# Side-chain swaps in a minibinder against a bacterial DUF1330 domain-containing protein

Target, DUF1330 domain-containing protein: MTAYAVAHMRQATLGPEIVEYLHKIDATLEPFGGRFLVHGGAVEVVENSWPGHLIVIEFPDRDHVRGWYNSPAYQAILALRTENSQADVIFVDGVEHPHKATDVLE

Starting binder: NEEKRRRIKELDIIIKILRKRMMKVYKRWKAAKAEGADPRVVQRLKERKDAYGRRLWNLVMERKNLKYALQ

Computed backbone of the complex, before any changes:
Amino acid sequence: MTAYAVAHMRQATLGPEIVEYLHKIDATLEPFGGRFLVHGGAVEVVENSWPGHLIVIEFPDRDHVRGWYNSPAYQAILALRTENSQADVIFVDGVEHPHKATDVLE
Amino acid sequence: NEEKRRRIKELDIIIKILRKRMMKVYKRWKAAKAEGADPRVVQRLKERKDAYGRRLWNLVMERKNLKYALQ
């Protein structure tokens, strides 16, 4: 089951720390098969509000996203992001296909 | 929209200038920490660096939104 790291980056300090994080994160993702699907593209707000931007990283499964997040390589750069941004970060599984909207009721 | 394109060009210039200014303050902040300077001086330099970073975030987001609107 494909899994995702999803972040709502509400605000960030675009200083040297965030720049360093961005330069280093790709190497932390590679061993775990992580791939950016969304990385801070412009947000068109349709309903309510969404300050900031969205990040979505796809992984083969939840064990891979957890392995990545807890890896020594990622943990070494984590504070560069967490100390210089206001973000909500989650892990969530995708769905198997075919999928019906009513499946969420099960 | 010629106005949006003109604003993007202005933002490119402003962002470049602010990044240079931020990097100067960042280097001063690092030097002050390494020398064991007065903690109040170190903190003021950090606050100045962070203020530049927050301005850059806002400007980069504005530029991104303008580019999207021109699509």

All structures and outcomes were computed by a predictive model, and none was confirmed by experiment.

## 1. W57→H

In the starting binder, the first template, W57 of helix 2 lay against target M9, Q11, A12, L14 and H53. The model predicted impaired binding for W57→H. Histidine reached only target A12, suggesting that its smaller ring covered too little surface.

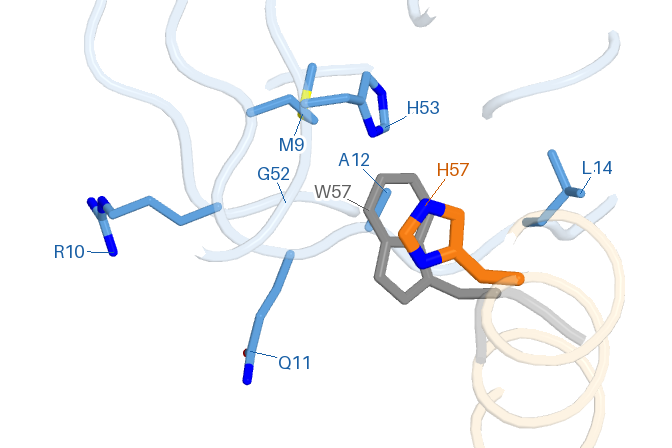
W57→H near target M9, Q11, A12, L14 and H53, with the old side chain gray, the new one orange and target residues blue. The close-ups each come from a single predicted structure, whose polar contacts are dashed; the discussion ignores those that don't recur across predictions.

## 2. Y26→F + Y68→K

Binder Y26, on helix 1, rested on target P16, while Y68, on helix 2, contacted target A42 and hydrogen-bonded to E44. The predicted change in binding was a decrease. The mutant could not be placed reliably, leaving the cause unresolved.

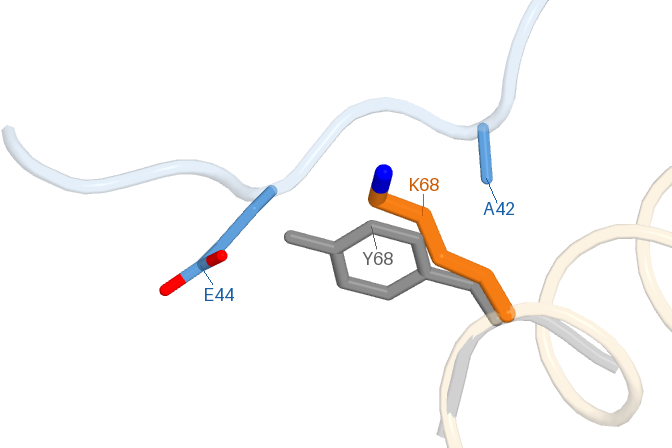
Y68→K overlaid on the template's pose, beside target A42 and E44.

## 3. R54→E

Binder R54, on helix 2, grazed target A12 and T13. With this swap, modelled binding suffered. Glutamate brushed only target T13; charge reversal may have mattered, but such faint contacts explained little.

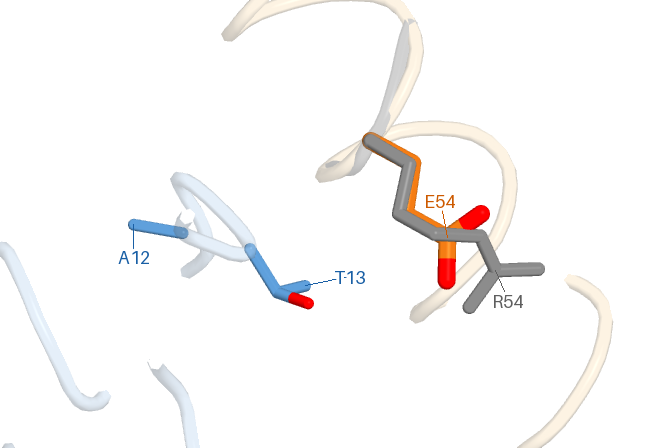
R54→E beside target A12 and T13.

## 4. K49→F + W57→I

Binder K49, on helix 2, formed a salt bridge with target E17, and W57 covered the patch around target A12. This mutant was predicted to bind far worse. No dependable complex emerged; losing either the charge pair or the broad indole ring could have contributed.

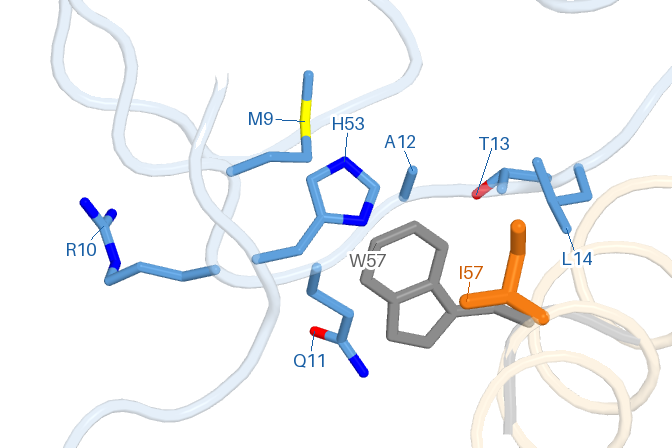
W57→I overlaid on the template's pose, near target M9, A12, L14 and H53.

## 5. W57→H + R63→K

Binder W57 lay across the target loop around A12, whereas R63, also on helix 2, had no persistent partner. Where both swaps were made, expected affinity slipped. The placement was uncertain, but the result echoed W57→H alone.

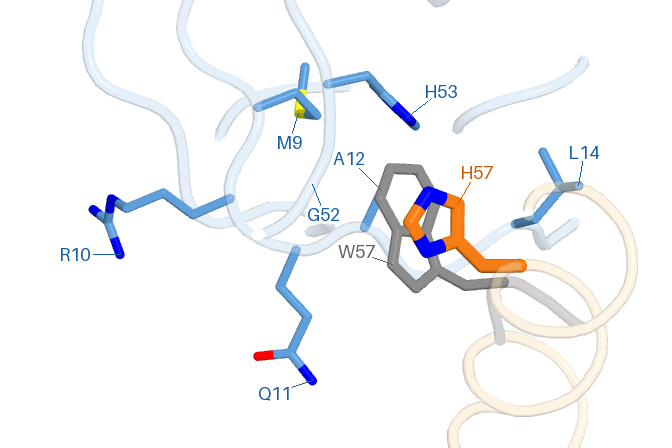
W57→H near target M9, Q11, A12, L14 and H53.

## 6. Y26→I + Y68→K

Binder Y26 touched target P16, and Y68 met target A42 and E44. Under these swaps, predicted binding was far worse. No reliable arrangement was found. Mutant 2 shared Y68→K and lost less, suggesting that an aromatic ring at position 26 suited the target's proline better than a branched chain.

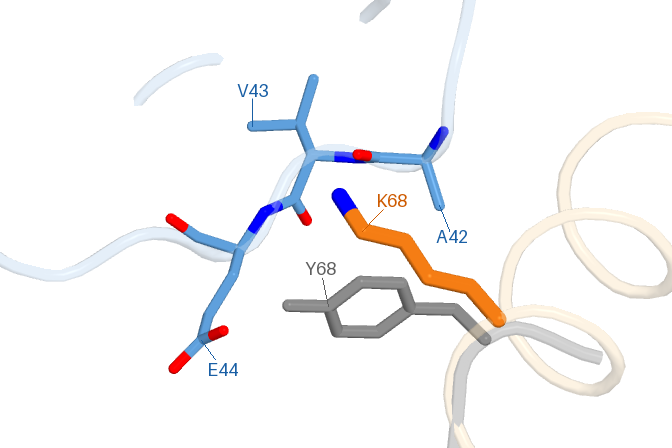
Y68→K overlaid on the template's pose, beside target A42, V43 and E44.

## 7. D50→S + Y68→L

Binder D50, on helix 2, skimmed target T13, and Y68 hydrogen-bonded to target E44. The model returned impaired binding. S50 still skimmed T13, and L68 contacted target A42 and E44 without the hydrogen bond, while binder K64 lost A42. The missing hydroxyl was a plausible cause, though neither swap was isolated.

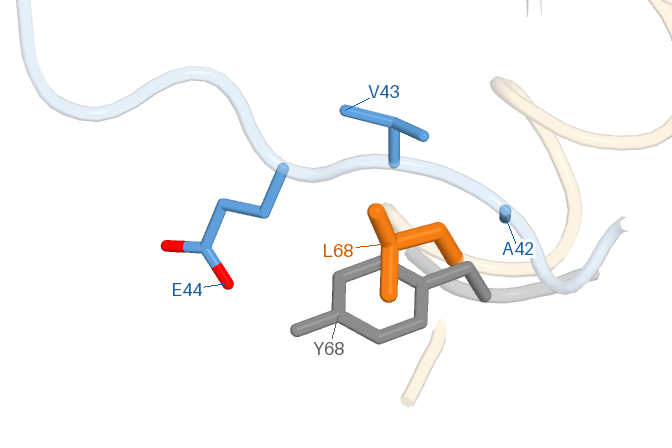
Y68→L beside target A42, V43 and E44.

## 8. R19→E + W57→H

Binder R19, on helix 1, made no lasting contact, while W57 spanned target M9, Q11, A12, L14 and H53. The computed change in binding was an increase, and this mutant became the template.

E19 met target V19, and H57 contacted target T13 and hydrogen-bonded to the L14 backbone. Binder M22 and M23 gained target V19, and Y26 gained target E17. Binder G53 lost its backbone hydrogen bond to target L14, and Y68 no longer lay against target E44. Since W57→H alone had been unfavorable, R19→E apparently enabled a shifted fit, with helix 1 more engaged and histidine usefully placed.

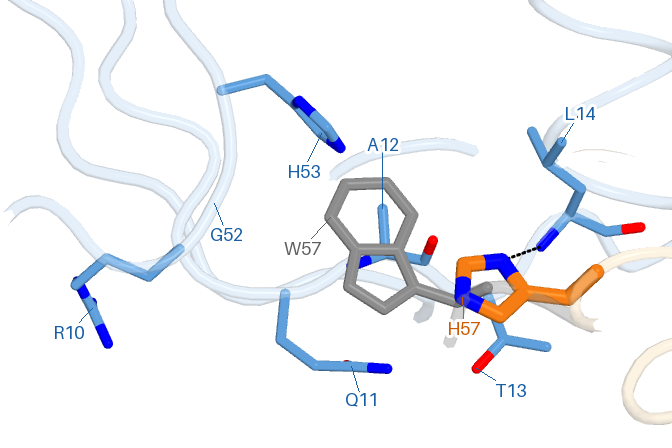
W57→H near target A12, T13 and L14.

## 9. E19→K

Binder E19 rested against target V19. On this charge reversal, predicted binding suffered greatly. Lysine found no stable partner, and binder H57 lost its bond to the target L14 backbone. Together with the disengaged original arginine, this suggested that long, positive side chains fitted poorly here.

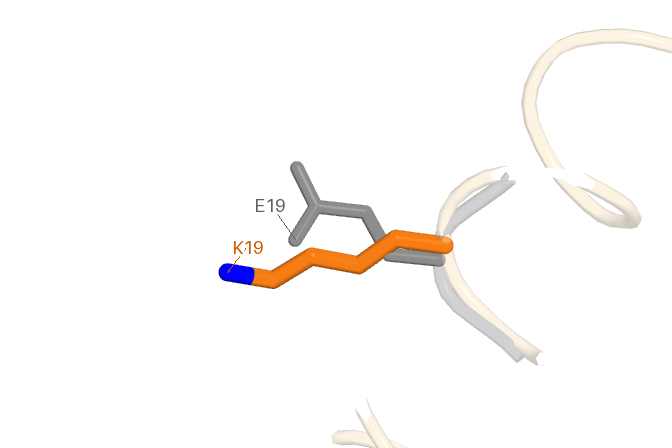
E19→K with the old binder overlaid on the new pose and no target residue close enough to draw.

## 10. L56→F

Binder L56, on helix 2, only just reached target L14 and V19. The mutant was predicted to bind better and became the template. Phenylalanine settled against both residues, and binder H57 gained packing against target L14. The larger ring probably filled a hydrophobic gap that leucine had left open.

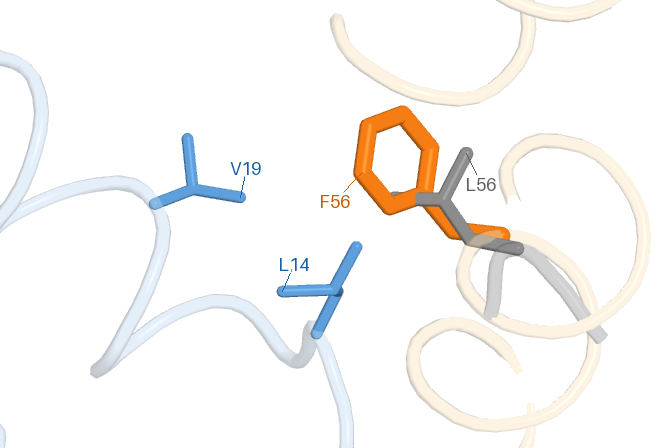
L56→F beside target L14 and V19.

## 11. H57→W

Binder H57 contacted target T13 and L14, hydrogen-bonding to the latter's backbone. Where tryptophan was restored, modelled affinity slipped. It kept only the packing against L14. The preference seen in mutant 1 had reversed, probably because the shifted fit rewarded a well-placed hydrogen bond over bulk.

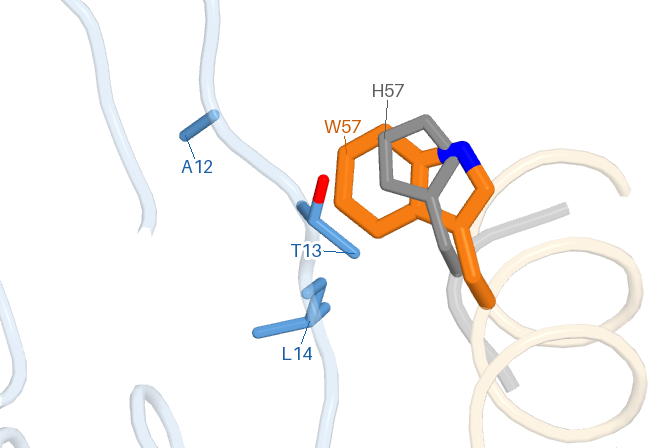
H57→W beside target A12, T13 and L14.

## 12. Y26→R

Binder Y26 now lay against target P16, E17 and E20, with a hydrogen bond to E20. Under Y26→R, computed binding was far worse. The model found no trustworthy placement. Despite the nearby glutamates, a flexible positive chain apparently could not replace the ring.

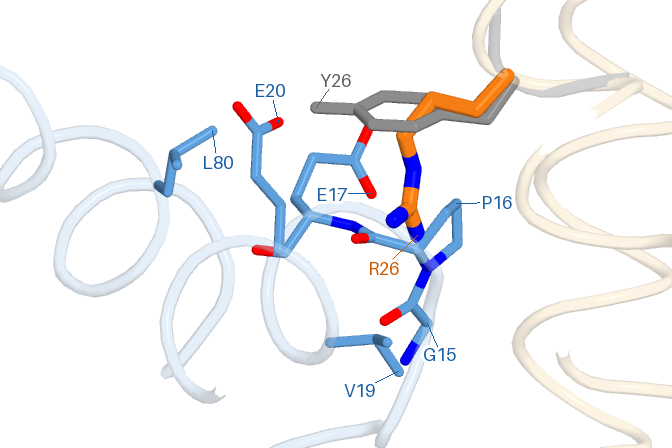
Y26→R overlaid on the template's pose, near target P16, E17 and E20.

## 13. M23→L + H57→K

Binder M23, on helix 1, touched target P16 and V19, and H57 engaged target T13 and L14. The model indicated severely impaired binding. L23 kept both partners, whereas K57 lost T13 and the backbone bond to L14. This pointed toward position 57, without excluding a cost from leucine.

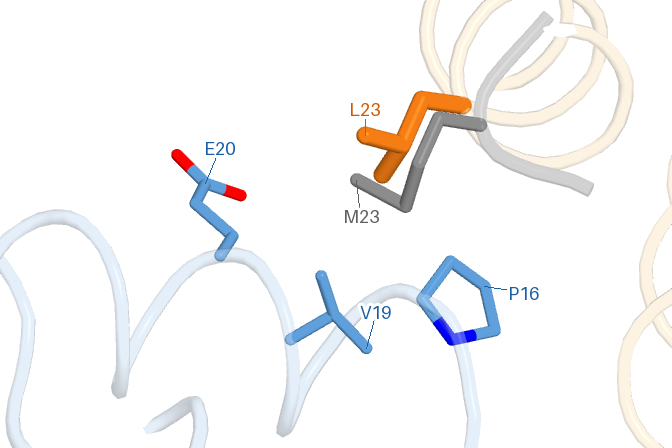
M23→L beside target P16, V19 and E20.

## 14. M22→Y

Binder M22, on helix 1, nestled against target G15, P16 and V19. The predicted change in binding was a large decrease. No reliable complex was obtained; a rigid, bulky ring may not have fitted where methionine could bend.

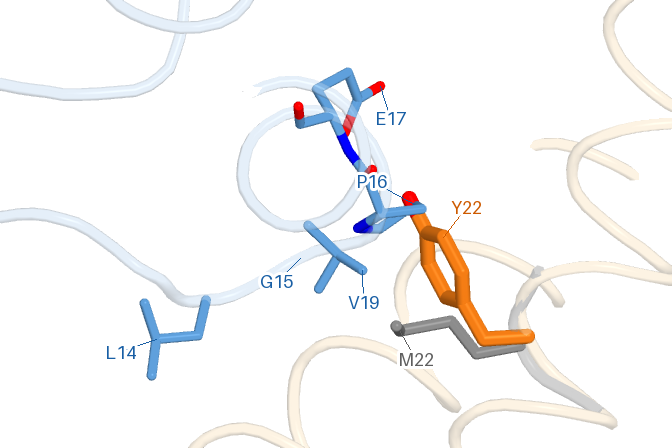
M22→Y overlaid on the template's pose, near target G15, P16 and V19.

## 15. K30→R + F56→I

Binder K30, on helix 1, formed a salt bridge with target E20, and F56 covered target L14 and V19. With this pair, expected binding suffered heavily. R30 merely grazed E20, and I56 grazed L14. Binder Y26 lost packing against target E20 and H57 lost its hold on target L14, although Y68 gained a hydrogen bond to target E44. Either swap could have loosened the interface.

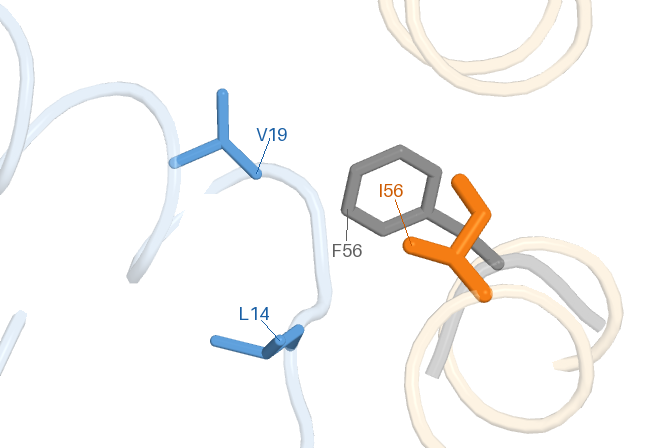
F56→I beside target L14 and V19.

## 16. H57→L

Binder H57 touched target T13 and L14 and bonded to the L14 backbone. The leucine mutant was predicted to bind far worse. Only packing against L14 survived, as with tryptophan and lysine, suggesting that nonpolar contact could not replace histidine's hydrogen bond and reach to T13.

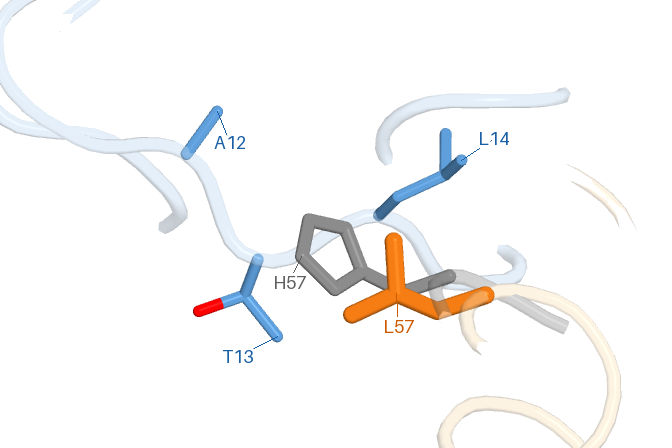
H57→L beside target A12, T13 and L14.

## 17. K64→Q

Binder K64, on helix 2, by now only brushed target G40. Where glutamine replaced it, predicted affinity was roughly preserved, and the template was kept. Q64 had no regular partner, suggesting a peripheral position. Binder H57 lost target T13, so that contact by itself seemed dispensable.

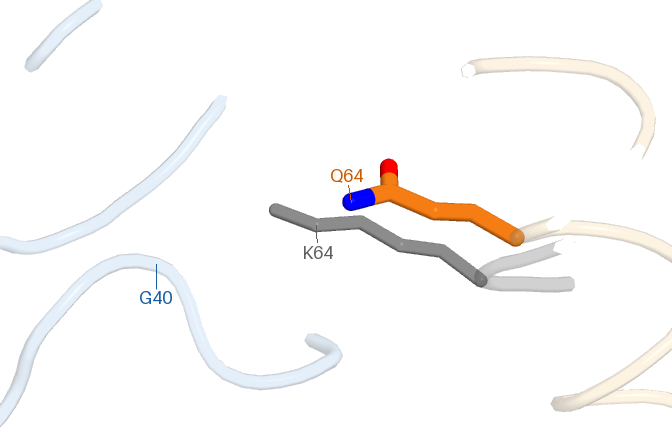
K64→Q beside target G40.

## 18. G53→R

Binder G53, on helix 2, lightly touched target T13 through P16. Under G53→R, modelled binding was worse. Arginine contacted target T13, G15 and P16, and binder K64 gained a hydrogen bond to target H53. However, binder M22 lost target V19 and H57 lost target T13, so the added bulk may have displaced neighboring contacts.

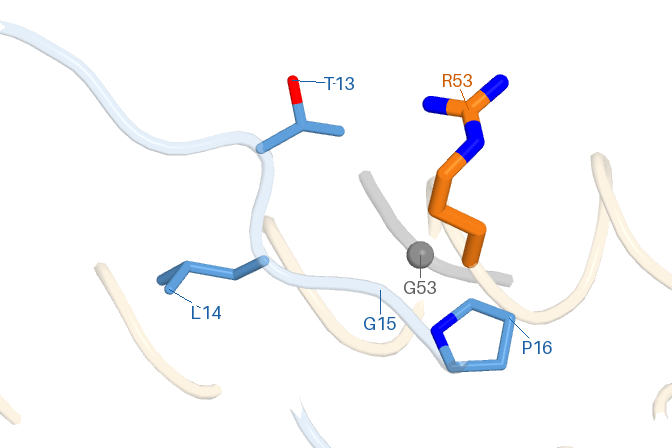
G53→R beside target T13, L14, G15 and P16.

## 19. G53→T + F56→W

Binder G53 skirted target T13 through P16, and F56 sat against target L14 and V19. The model predicted impaired binding. T53 met P16 and W56 kept both partners, but binder E19 lost a hydrogen bond to target H23, and M22 lost target G15 and V19. Either enlargement may have nudged helix 1 away.

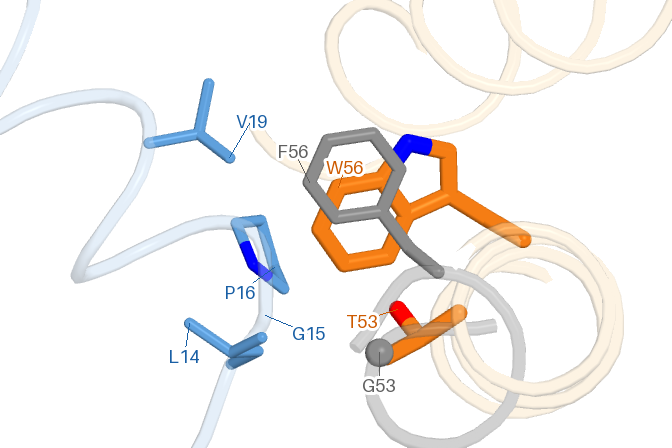
G53→T + F56→W beside target L14, G15, P16 and V19.

## The final design and the target's preferences

The best design was mutant 10, carrying R19→E + L56→F + W57→H. It was predicted to bind far better than the starting binder, with a confidently modelled interface.

Final binder: NEEKRRRIKELDIIIKILEKRMMKVYKRWKAAKAEGADPRVVQRLKERKDAYGRRFHNLVMERKNLKYALQ

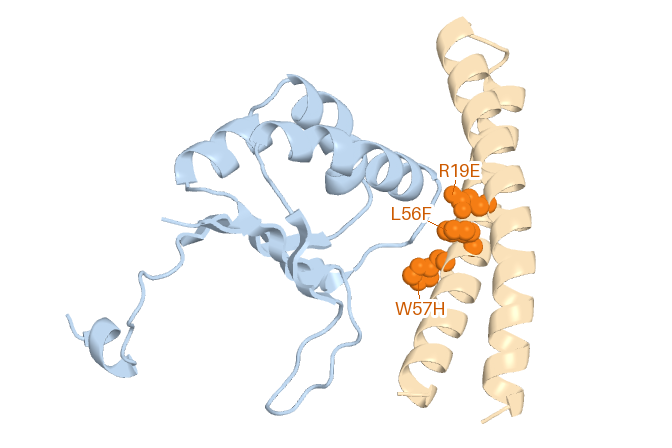
The final complex, with the target pale blue, the binder pale orange and side chains differing from the start as orange spheres.

The predictions favored hydrophobic cover over target L14, P16 and V19, supplied by binder M22, M23, Y26, F56 and V60. Flexible methionine suited position 22, and single aromatic rings suited 26 and 56. Around this core, binder E19 hydrogen-bonded to target H23, while binder K30 and K49 paired with target E20 and E17, respectively. Histidine at 57 reached the target L14 backbone, but was preferred to tryptophan only in designs carrying E19. Position 64 tolerated glutamine.

The predictions disfavored positive charge at binder position 19, tyrosine at 22, nonaromatic residues at 26, added bulk at glycine 53 and, once E19 was present, every tested replacement of H57.